A serine at the start of one strand stood out in this site, a hydrogen-bonding side chain beside a largely hydrophobic stretch of sheet. It belonged to the target, a PDZ domain-containing protein from Bradyrhizobium, of which the sequence here may be a single domain. Nothing was measured: all structures and outcomes came from computational prediction.

Target sequence: MVQISGSVLVNVTGLAAAGTVSAPGLRVGDRVIQATAASLDGNINIFEAVVTVDDELQQFGAFGSAVPFEILALRL

Starting minibinder, 84 residues: SRLLRYVKELFSDKYFDANKVPDILDIVIEAMDENGYELDDNILRMFDRNKRILRKSKSPKKKYKFAKNVKKRVILFVDLIVNQ

Co-folded model of the target and the binder:
Amino acid sequence: MVQISGSVLVNVTGLAAAGTVSAPGLRVGDRVIQATAASLDGNINIFEAVVTVDDELQQFGAFGSAVPFEILALRL
Amino acid sequence: SRLLRYVKELFSDKYFDANKVPDILDIVIEAMDENGYELDDNILRMFDRNKRILRKSKSPKKKYKFAKNVKKRVILFVDLIVNQ
């Protein structure tokens, strides 16, 4: 049995405009595989795919307001 | 990988039906277990959350977009796991 030992789950607040989201617990190299909000719109795909700075997540687009997200990442 | 190919086939694009995605997620979880992968609680909770959002959605357009994103993320997830 192979256990997946590298998942990371963090709660973040997405930004009204593109910018740097505070994401305590993410580390450089973490591969973001899902960002889930209460909404079903496609905006959940506007985050960087691979974390580039510890405890941060880059947002490339705008939500128009603060949006809570749950981020799942793999730490391989 | 035979598992990755199988998962891709579950999500065939020819007649993609967002309403079938929750059942497909259950099949993926079972297939990963049968192939010797134990999914941790964070991953299982995210699968459950995706199923709940899809089942509760009343907007066909938003449901379709979310389901397509779930397909892409699940395929990426399986690819990363089997090729790590």

The binder began with its third and fourth helices against the target. Binder Asp40 and Asn42 hydrogen-bonded to that serine, target Ser7, while helix 4 covered target Ile33 and Leu74. Each candidate carried substitutions in the binder and was compared with its parent, the best design up to that point.

The first candidate was Lys62Tyr + Leu76Glu, both in helix 4, where Lys62 had rested on target Leu40 and Leu76 on target Ile33. Adopting the pair was predicted to leave binding about the same, and the parent stayed. Tyr62 lay against target Asp41, while Glu76 found no lasting partner. Either the old contacts mattered little or the two effects offset each other.

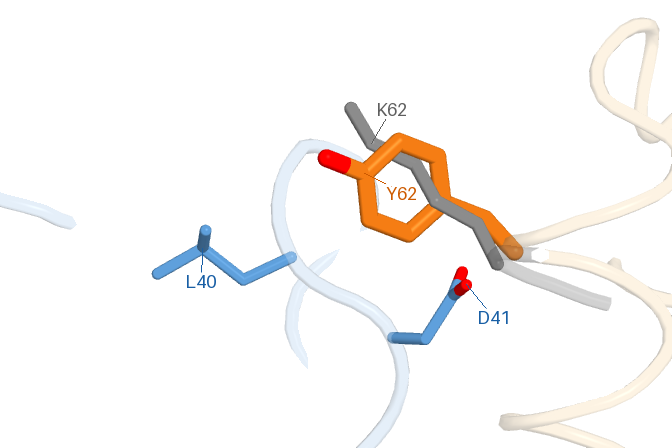
Lys62Tyr near target Leu40 and Asp41, with the old side chain gray, the new one orange and target residues blue. Here and below, any dashes link polar atoms that lie close in one sampled model; only those that persist from model to model count as bonds in the text.

In Glu38Tyr + Met46Ala, the loop glutamate had made backbone hydrogen bonds to target Val2 and Ile4, and the helix 3 methionine had spread across target Leu9, Gln34, Glu70 and Leu72. The prediction placed this candidate above the parent, which it replaced. Tyr38 only grazed the target, Ala46 kept the Leu72 contact, and binder Asn50 gained a hydrogen bond to target Thr36. Alanine may have let the helix settle differently, but neither substitution was tested alone.

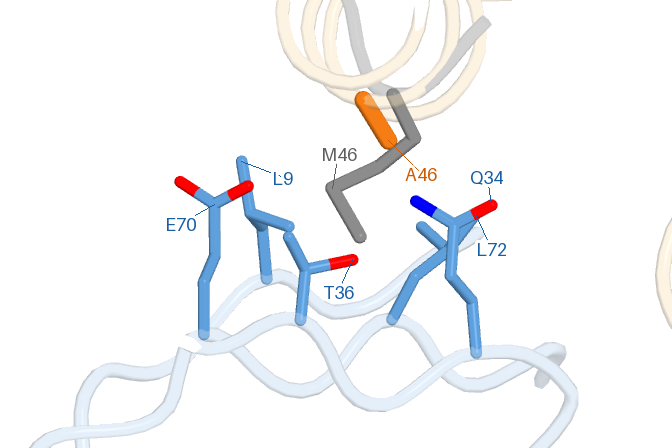
Met46Ala among target Leu9, Gln34, Glu70 and Leu72.

Asn42Leu changed a helix 3 residue that had hydrogen-bonded to both the backbone and side chain of target Ser7 and touched target Leu9. Predicted affinity went down. Leucine still reached both residues, but its side chain could form no hydrogen bonds, which suggested that nonpolar contact was a poor exchange here.

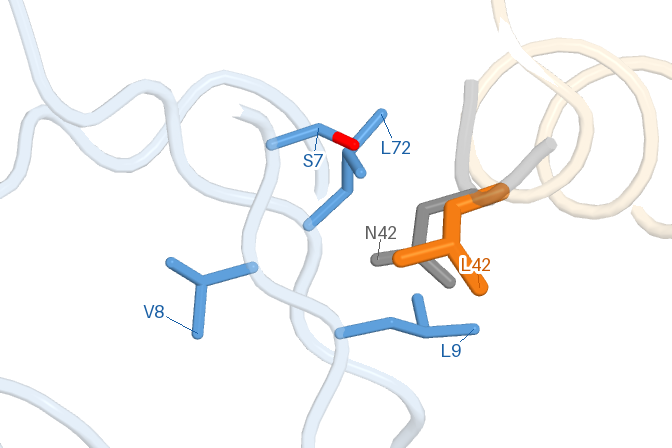
Asn42Leu beside target Ser7, Val8 and Leu9.

Asp40His + Asn42Gln replaced both of the binder's hydrogen-bonding partners for target Ser7. The modelled complex was likely far looser than the parent's, and the binder could not be placed reliably. A ring and a longer amide may together have spoiled the geometry around the serine, although their shares could not be separated.

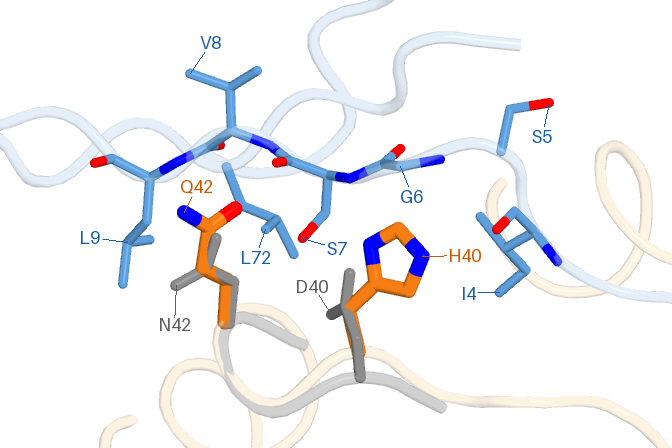
Asp40His + Asn42Gln laid onto the parent's pose, near target Ser5, Gly6, Ser7 and Leu9.

Ile53Trp enlarged a helix 3 side chain that had leaned on target Leu40. Incorporating it was predicted to reduce affinity. Tryptophan touched target Leu40 and Asp41 and hydrogen-bonded to the Leu40 backbone, but binder Ile43 lost target Leu72 and binder Asn50 lost its bond to target Thr36. The large ring perhaps gained local contact by unseating the rest of the helix.

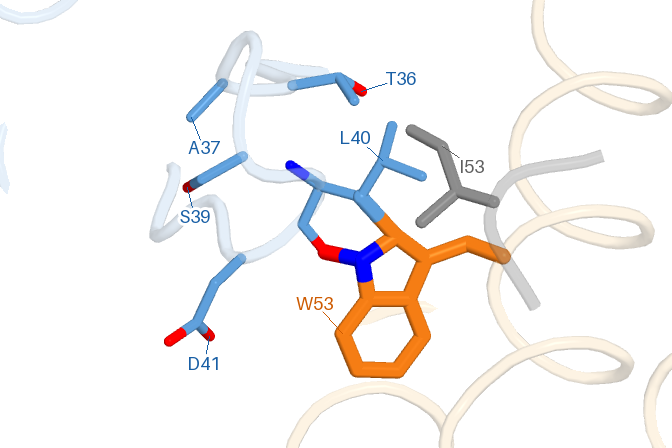
Ile53Trp with target Thr36, Leu40 and Asp41.

Tyr37Leu + Ile43Leu + Lys62Met + Phe77Arg spanned the interface. On the target, Tyr37 had touched Val2, Ile43 had touched Ser7 and Leu72, Lys62 had met Leu40, and Phe77 had covered Ile33 and Leu74. With these substitutions, affinity was expected to fall sharply, and no dependable binding arrangement emerged. A charge on the hydrophobic patch under position 77 was one plausible cause among the four.

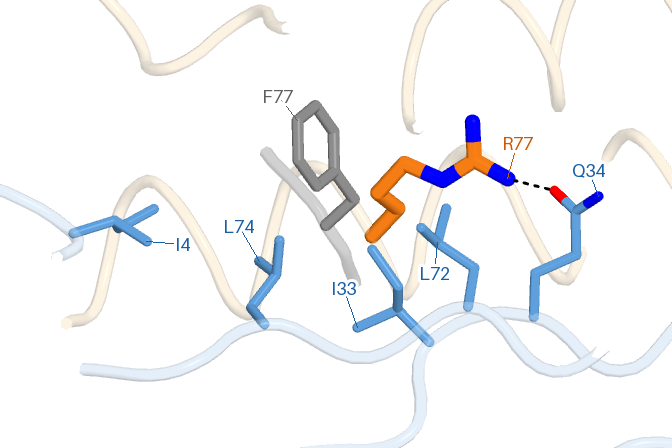
Phe77Arg facing target Ile33, Leu72 and Leu74.

Next came Tyr38Glu + Ala46Trp + Arg49Leu + Phe77Leu. Tyr38 had brushed target Val2 and Ile4, Ala46 had met target Leu72, Arg49 had touched target Thr36 and formed a salt bridge with target Glu70, and Phe77 had lain on target Ile33 and Leu74. Taking on all four gave essentially no change in predicted binding, so none was kept. Trp46 reached target Ile33, Gln34 and Leu72, Leu49 held Thr36 without the salt bridge, and Leu77 retained both of phenylalanine's partners. Position 46 apparently had room for bulk, at least in this combination.

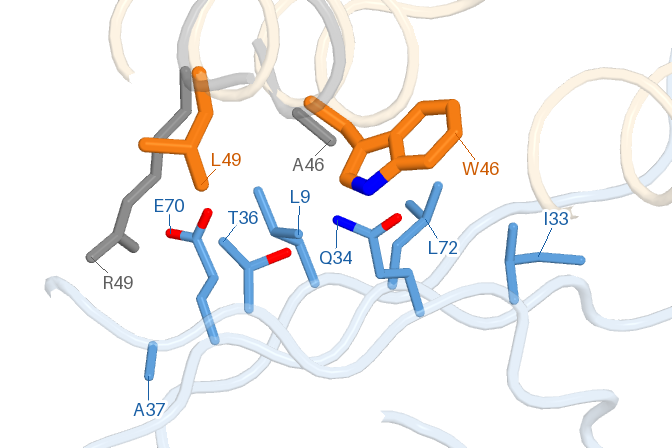
Ala46Trp + Arg49Leu over target Gln34, Thr36, Glu70 and Leu72.

In Leu39Met + Ala46Gln + Phe77Asp + Gln84Glu, the loop residues Leu39 and Gln84 had made only glancing contacts, both including target Ile4. Ala46 had sat on target Leu72, and Phe77 on target Ile33 and Leu74. The calculation put the candidate far below the parent and gave it no trustworthy position on the target. Suspicion again fell on a charge at 77, since aspartate is costly to bury, though it was not isolated.

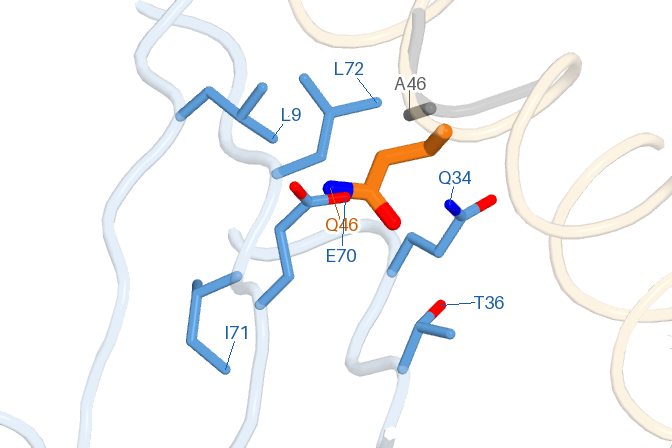
Ala46Gln laid onto the parent's pose, near target Leu9, Gln34, Glu70 and Leu72.

Ile53Phe put an aromatic ring in place of the isoleucine lying against target Leu40. Computed affinity dropped. Phenylalanine merely skimmed target Ala38, and binder Ile43 again lost target Leu72. As with tryptophan, a ring seemed to fit beside this target loop less well than a branched aliphatic chain.

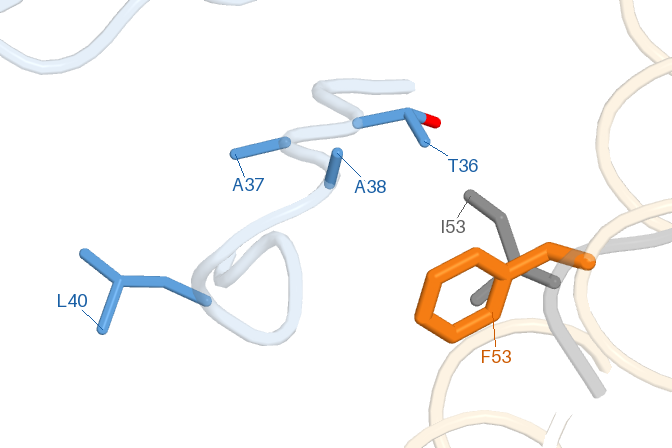
Ile53Phe beside target Ala38 and Leu40.

Lys65Glu + Phe77Arg altered helix 4, where Lys65 had no persistent target contact and Phe77 had covered target Ile33 and Leu74. The complex was predicted to be far looser than the parent's, with the binder's placement uncertain. Because position 65 lay off the interface, arginine on the hydrophobic patch was the likelier cause, although the charge reversal could have contributed.

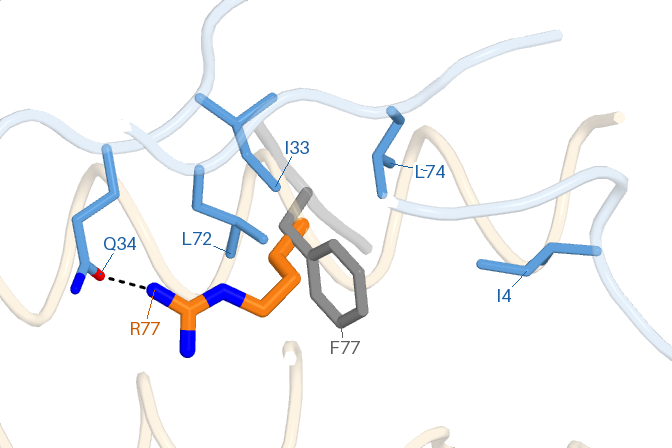
Phe77Arg with target Ile4, Ile33 and Leu74.

Arg73Ala trimmed a helix 4 side chain that had hydrogen-bonded to target Asn45. Incorporating it boosted predicted affinity, and the candidate became the parent. Ala73 sat directly against target Ile33 and Gln34, and binder Leu76 regained Ile33, while binder Phe77 lost that contact and binder Asn50 lost its bond to target Thr36. A methyl group probably suited this close approach better than a long, charged chain, even at the price of hydrogen bonds.

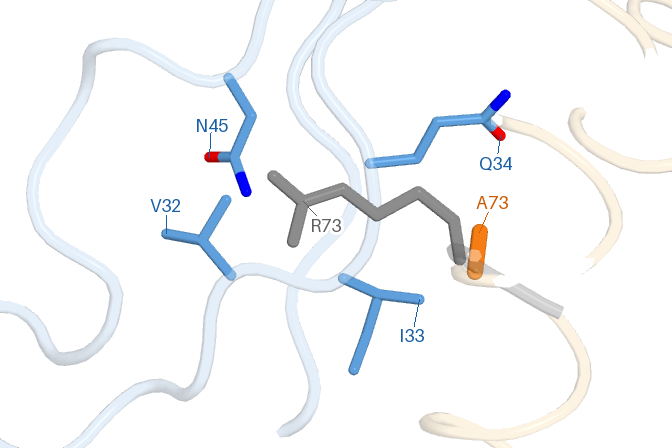
Arg73Ala near target Ile33, Gln34 and Asn45.

In Asn42Gln + Lys62Thr, the asparagine had bonded to target Ser7 and touched target Leu9, and the lysine had lain against target Asp41. Given these substitutions, affinity was expected to decrease. Gln42 reproduced the asparagine's contacts and Thr62 met target Leu40, but binder Asp40 lost its bond to the Ser7 backbone, and binder Ala46 and Ala73 came off target Leu72 and Ile33, respectively. The binder may have shifted as a whole, through either substitution.

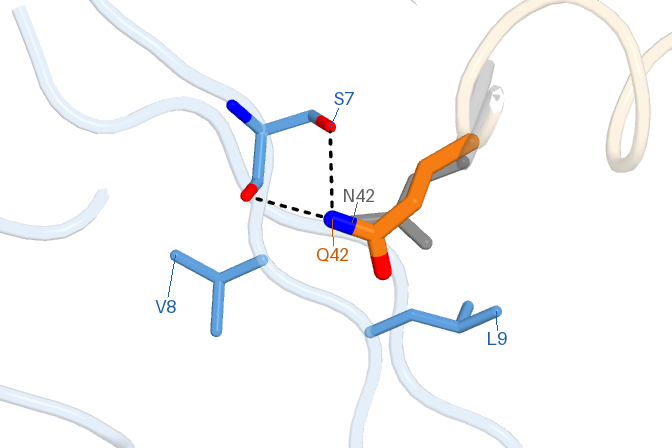
Asn42Gln alongside target Ser7, Val8 and Leu9.

Phe77Leu was then tried alone, in a parent whose phenylalanine rested only on target Leu74. The predicted result was an improvement in binding, and leucine was carried forward. It kept the same partner, while binder Ile43 lost target Leu72, so the contacts did not explain the gain. A smaller hydrophobic side chain may simply have fitted more easily.

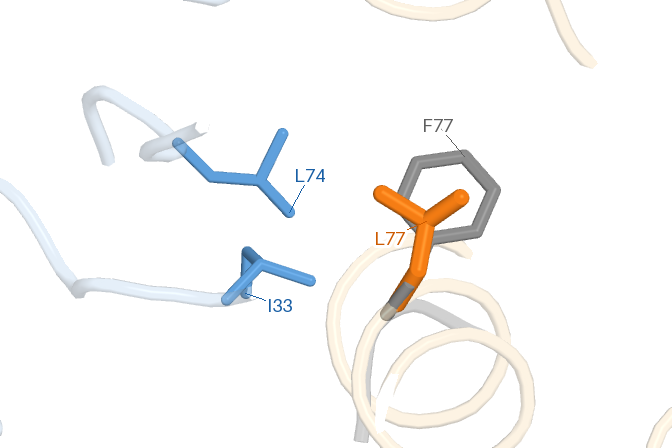
Phe77Leu facing target Ile33 and Leu74.

Tyr38Glu + Asn42Arg + Arg49Leu + Lys72Asp followed. Tyr38 and Lys72 had no steady partners, Asn42 had engaged target Leu9 and the Ser7 backbone, and Arg49 had hydrogen-bonded to target Gln34 and Thr36 and paired with target Glu70. The prediction ranked the candidate above the parent, and all four substitutions were kept. Arg42 bonded to both the backbone and side chain of Ser7 while lying along target Ser7, Val8 and Leu9. Leu49 rested on Thr36 and Glu70, Glu38 grazed target Ile4, and Asp72 stayed clear. Arginine's mix of hydrogen bonding and a long aliphatic stem plausibly helped, but the credit belonged to the set.

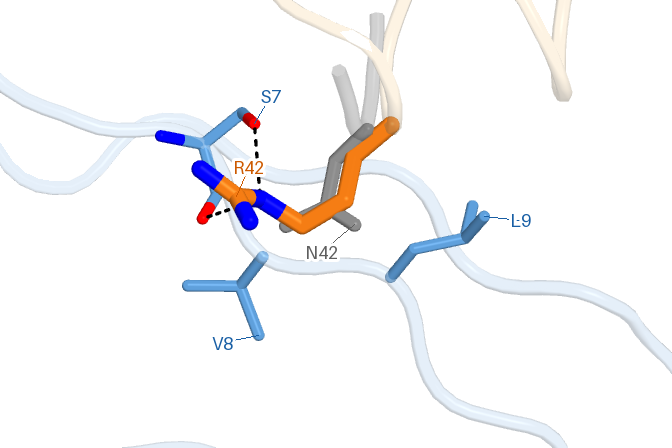
Asn42Arg along target Ser7, Val8 and Leu9.

Asp40Tyr replaced the loop aspartate that had hydrogen-bonded to target Ser7. Predicted affinity went steeply down. Tyrosine lay against target Gln3 instead, binder Arg42 lost its bonds to Ser7, and binder Gln84 lost one to target Ser5. The short aspartate therefore seemed to support a polar network extending beyond its own contact.

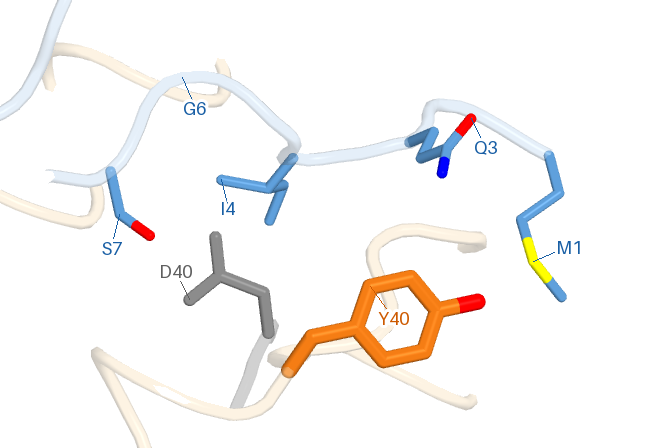
Asp40Tyr near target Gln3, Ile4 and Ser7.

In Gly36Ile + Arg45Ala + Phe66Val + Asn69Gly, the loop glycine had brushed target Val2 and Arg45 in helix 3 had touched target Leu9. In helix 4, Phe66 had covered target Thr36, Asp41 and Gly42, and Asn69 had bonded to target Asn43. The modelled complex was likely much looser than the parent's. Ile36 reached target Met1, but Val66 kept only Asp41, and Ala45 and Gly69 made just faint contact. Lost packing and a flexible glycine within a helix could both have contributed.

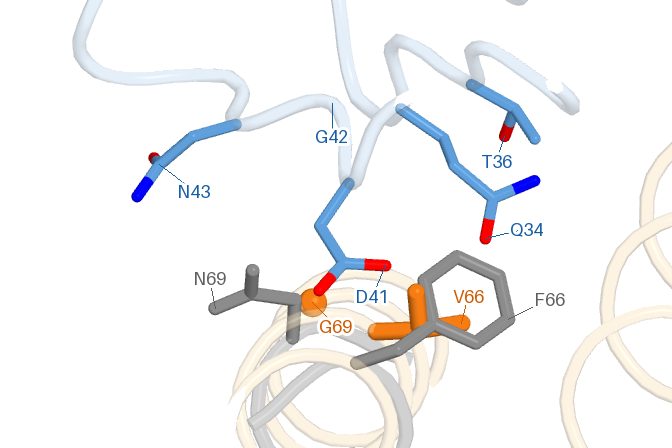
Phe66Val + Asn69Gly opposite target Thr36, Asp41, Gly42 and Asn43.

Glu38Leu + Arg42Ser + Asn69Glu + Val70His changed two residues with marginal contacts, Glu38 near target Ile4 and Val70 near target Gln34, along with Arg42 and Asn69, which had bonded to target Ser7 and Asn43. Incorporating the set was predicted to reduce affinity greatly. Ser42 touched Ser7 without a hydrogen bond, Glu69 had no steady partner, and binder Leu77 left target Leu74. A new bond from His70 to Gln34 apparently could not make up for those losses.

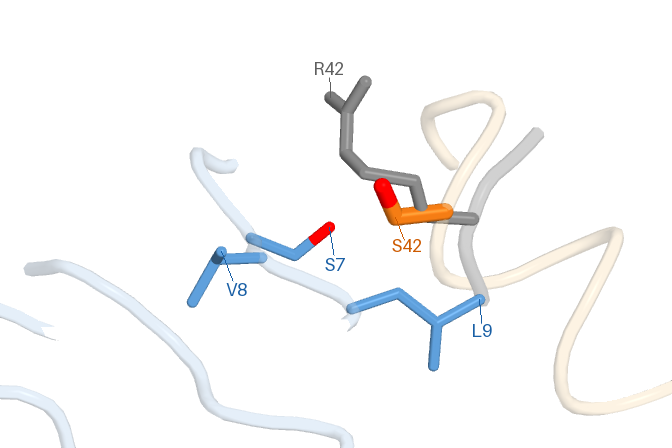
Arg42Ser beside target Ser7, Val8 and Leu9.

In Ile53His + Ser57His, the isoleucine had rested on target Ala38 and Asp41, and the serine, in the loop after helix 3, had just reached Asp41. With both histidines, expected affinity decreased by a wide margin. His53 kept only Ala38, and His57 skimmed target Leu40. The direction matched the other rings at 53, but such modest contact changes did not account for the size of the loss.

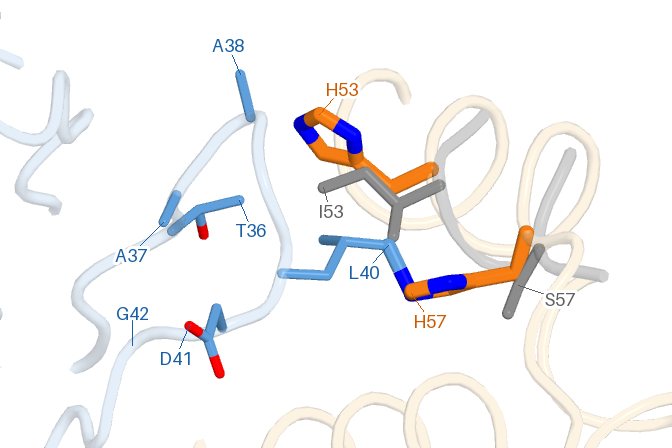
Ile53His + Ser57His near target Ala38, Leu40 and Asp41.

Arg45Phe + Phe66His exchanged the arginine on target Leu9 and the phenylalanine over target Thr36, Asp41 and Gly42. Taking on the pair brought a predicted loss of binding. Phe45 touched target Leu9 and Glu70, whereas His66 made only slight contact with target Gln34, Thr36 and Gly42. The smaller, more polar ring at 66 may have cost more than position 45 could return.

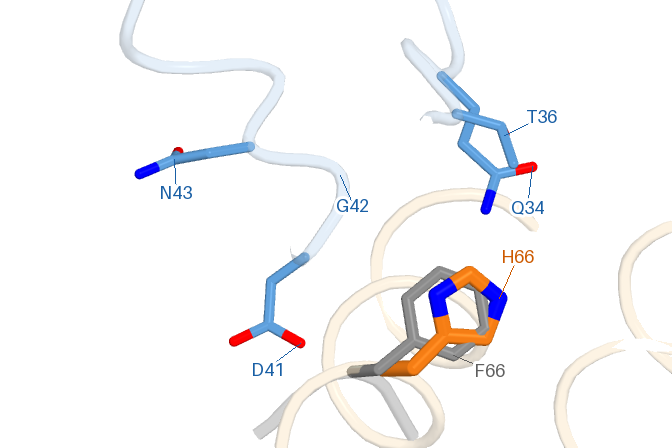
Phe66His with target Gln34, Thr36, Asp41 and Gly42.

The best design overall was the candidate that introduced Tyr38Glu + Asn42Arg + Arg49Leu + Lys72Asp. With position 38 back at its original glutamate, it differed from the start by Asn42Arg + Met46Ala + Arg49Leu + Lys72Asp + Arg73Ala + Phe77Leu. It was predicted to bind far better than the starting design, and its interface was modelled with confidence.

Final sequence: SRLLRYVKELFSDKYFDANKVPDILDIVIEAMDENGYELDDRILRAFDLNKRILRKSKSPKKKYKFAKNVKDAVILLVDLIVNQ

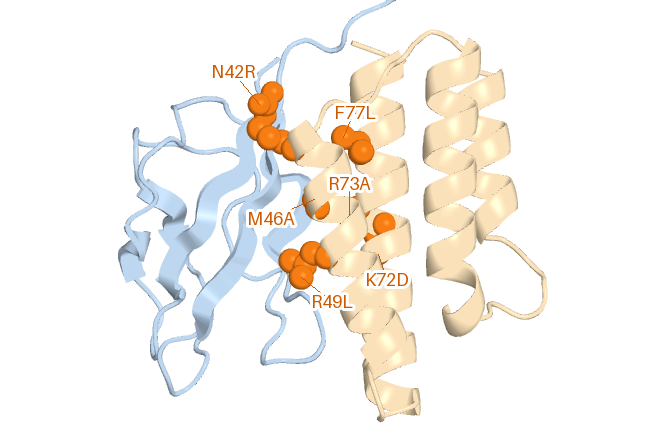
The whole final complex, with the target pale blue, the binder pale orange and side chains that differ from the start as orange spheres.

Taken together, the predictions favored a polar anchor on target Ser7. Binder Asp40 supplied one part, and the other was a hydrogen-bonding side chain at 42, first asparagine and then, in the best design, an arginine that also lay along target Val8 and Leu9. Tyrosine at 40 and leucine at 42 each lowered predicted affinity on their own, and candidates containing glutamine or serine at 42 also fell behind.

Over target Ile33 and Leu74, the predictions favored compact nonpolar side chains on helix 4. Alanine at 73 and leucine at 77 were each supported by a single substitution, and binder Leu76 and Leu80 completed the cover. Every candidate with a charge at 77 fared far worse, though always alongside other substitutions.

Along target residues 36 to 43, the predictions favored keeping binder Ile53, where every candidate with a ring lost ground. On the weaker evidence of combined substitutions, they also favored a large hydrophobic ring at 66 and a hydrogen-bonding asparagine at 69. The middle of helix 3 appeared more forgiving: alanine sufficed at 46, and leucine served at 49 without a salt bridge to target Glu70.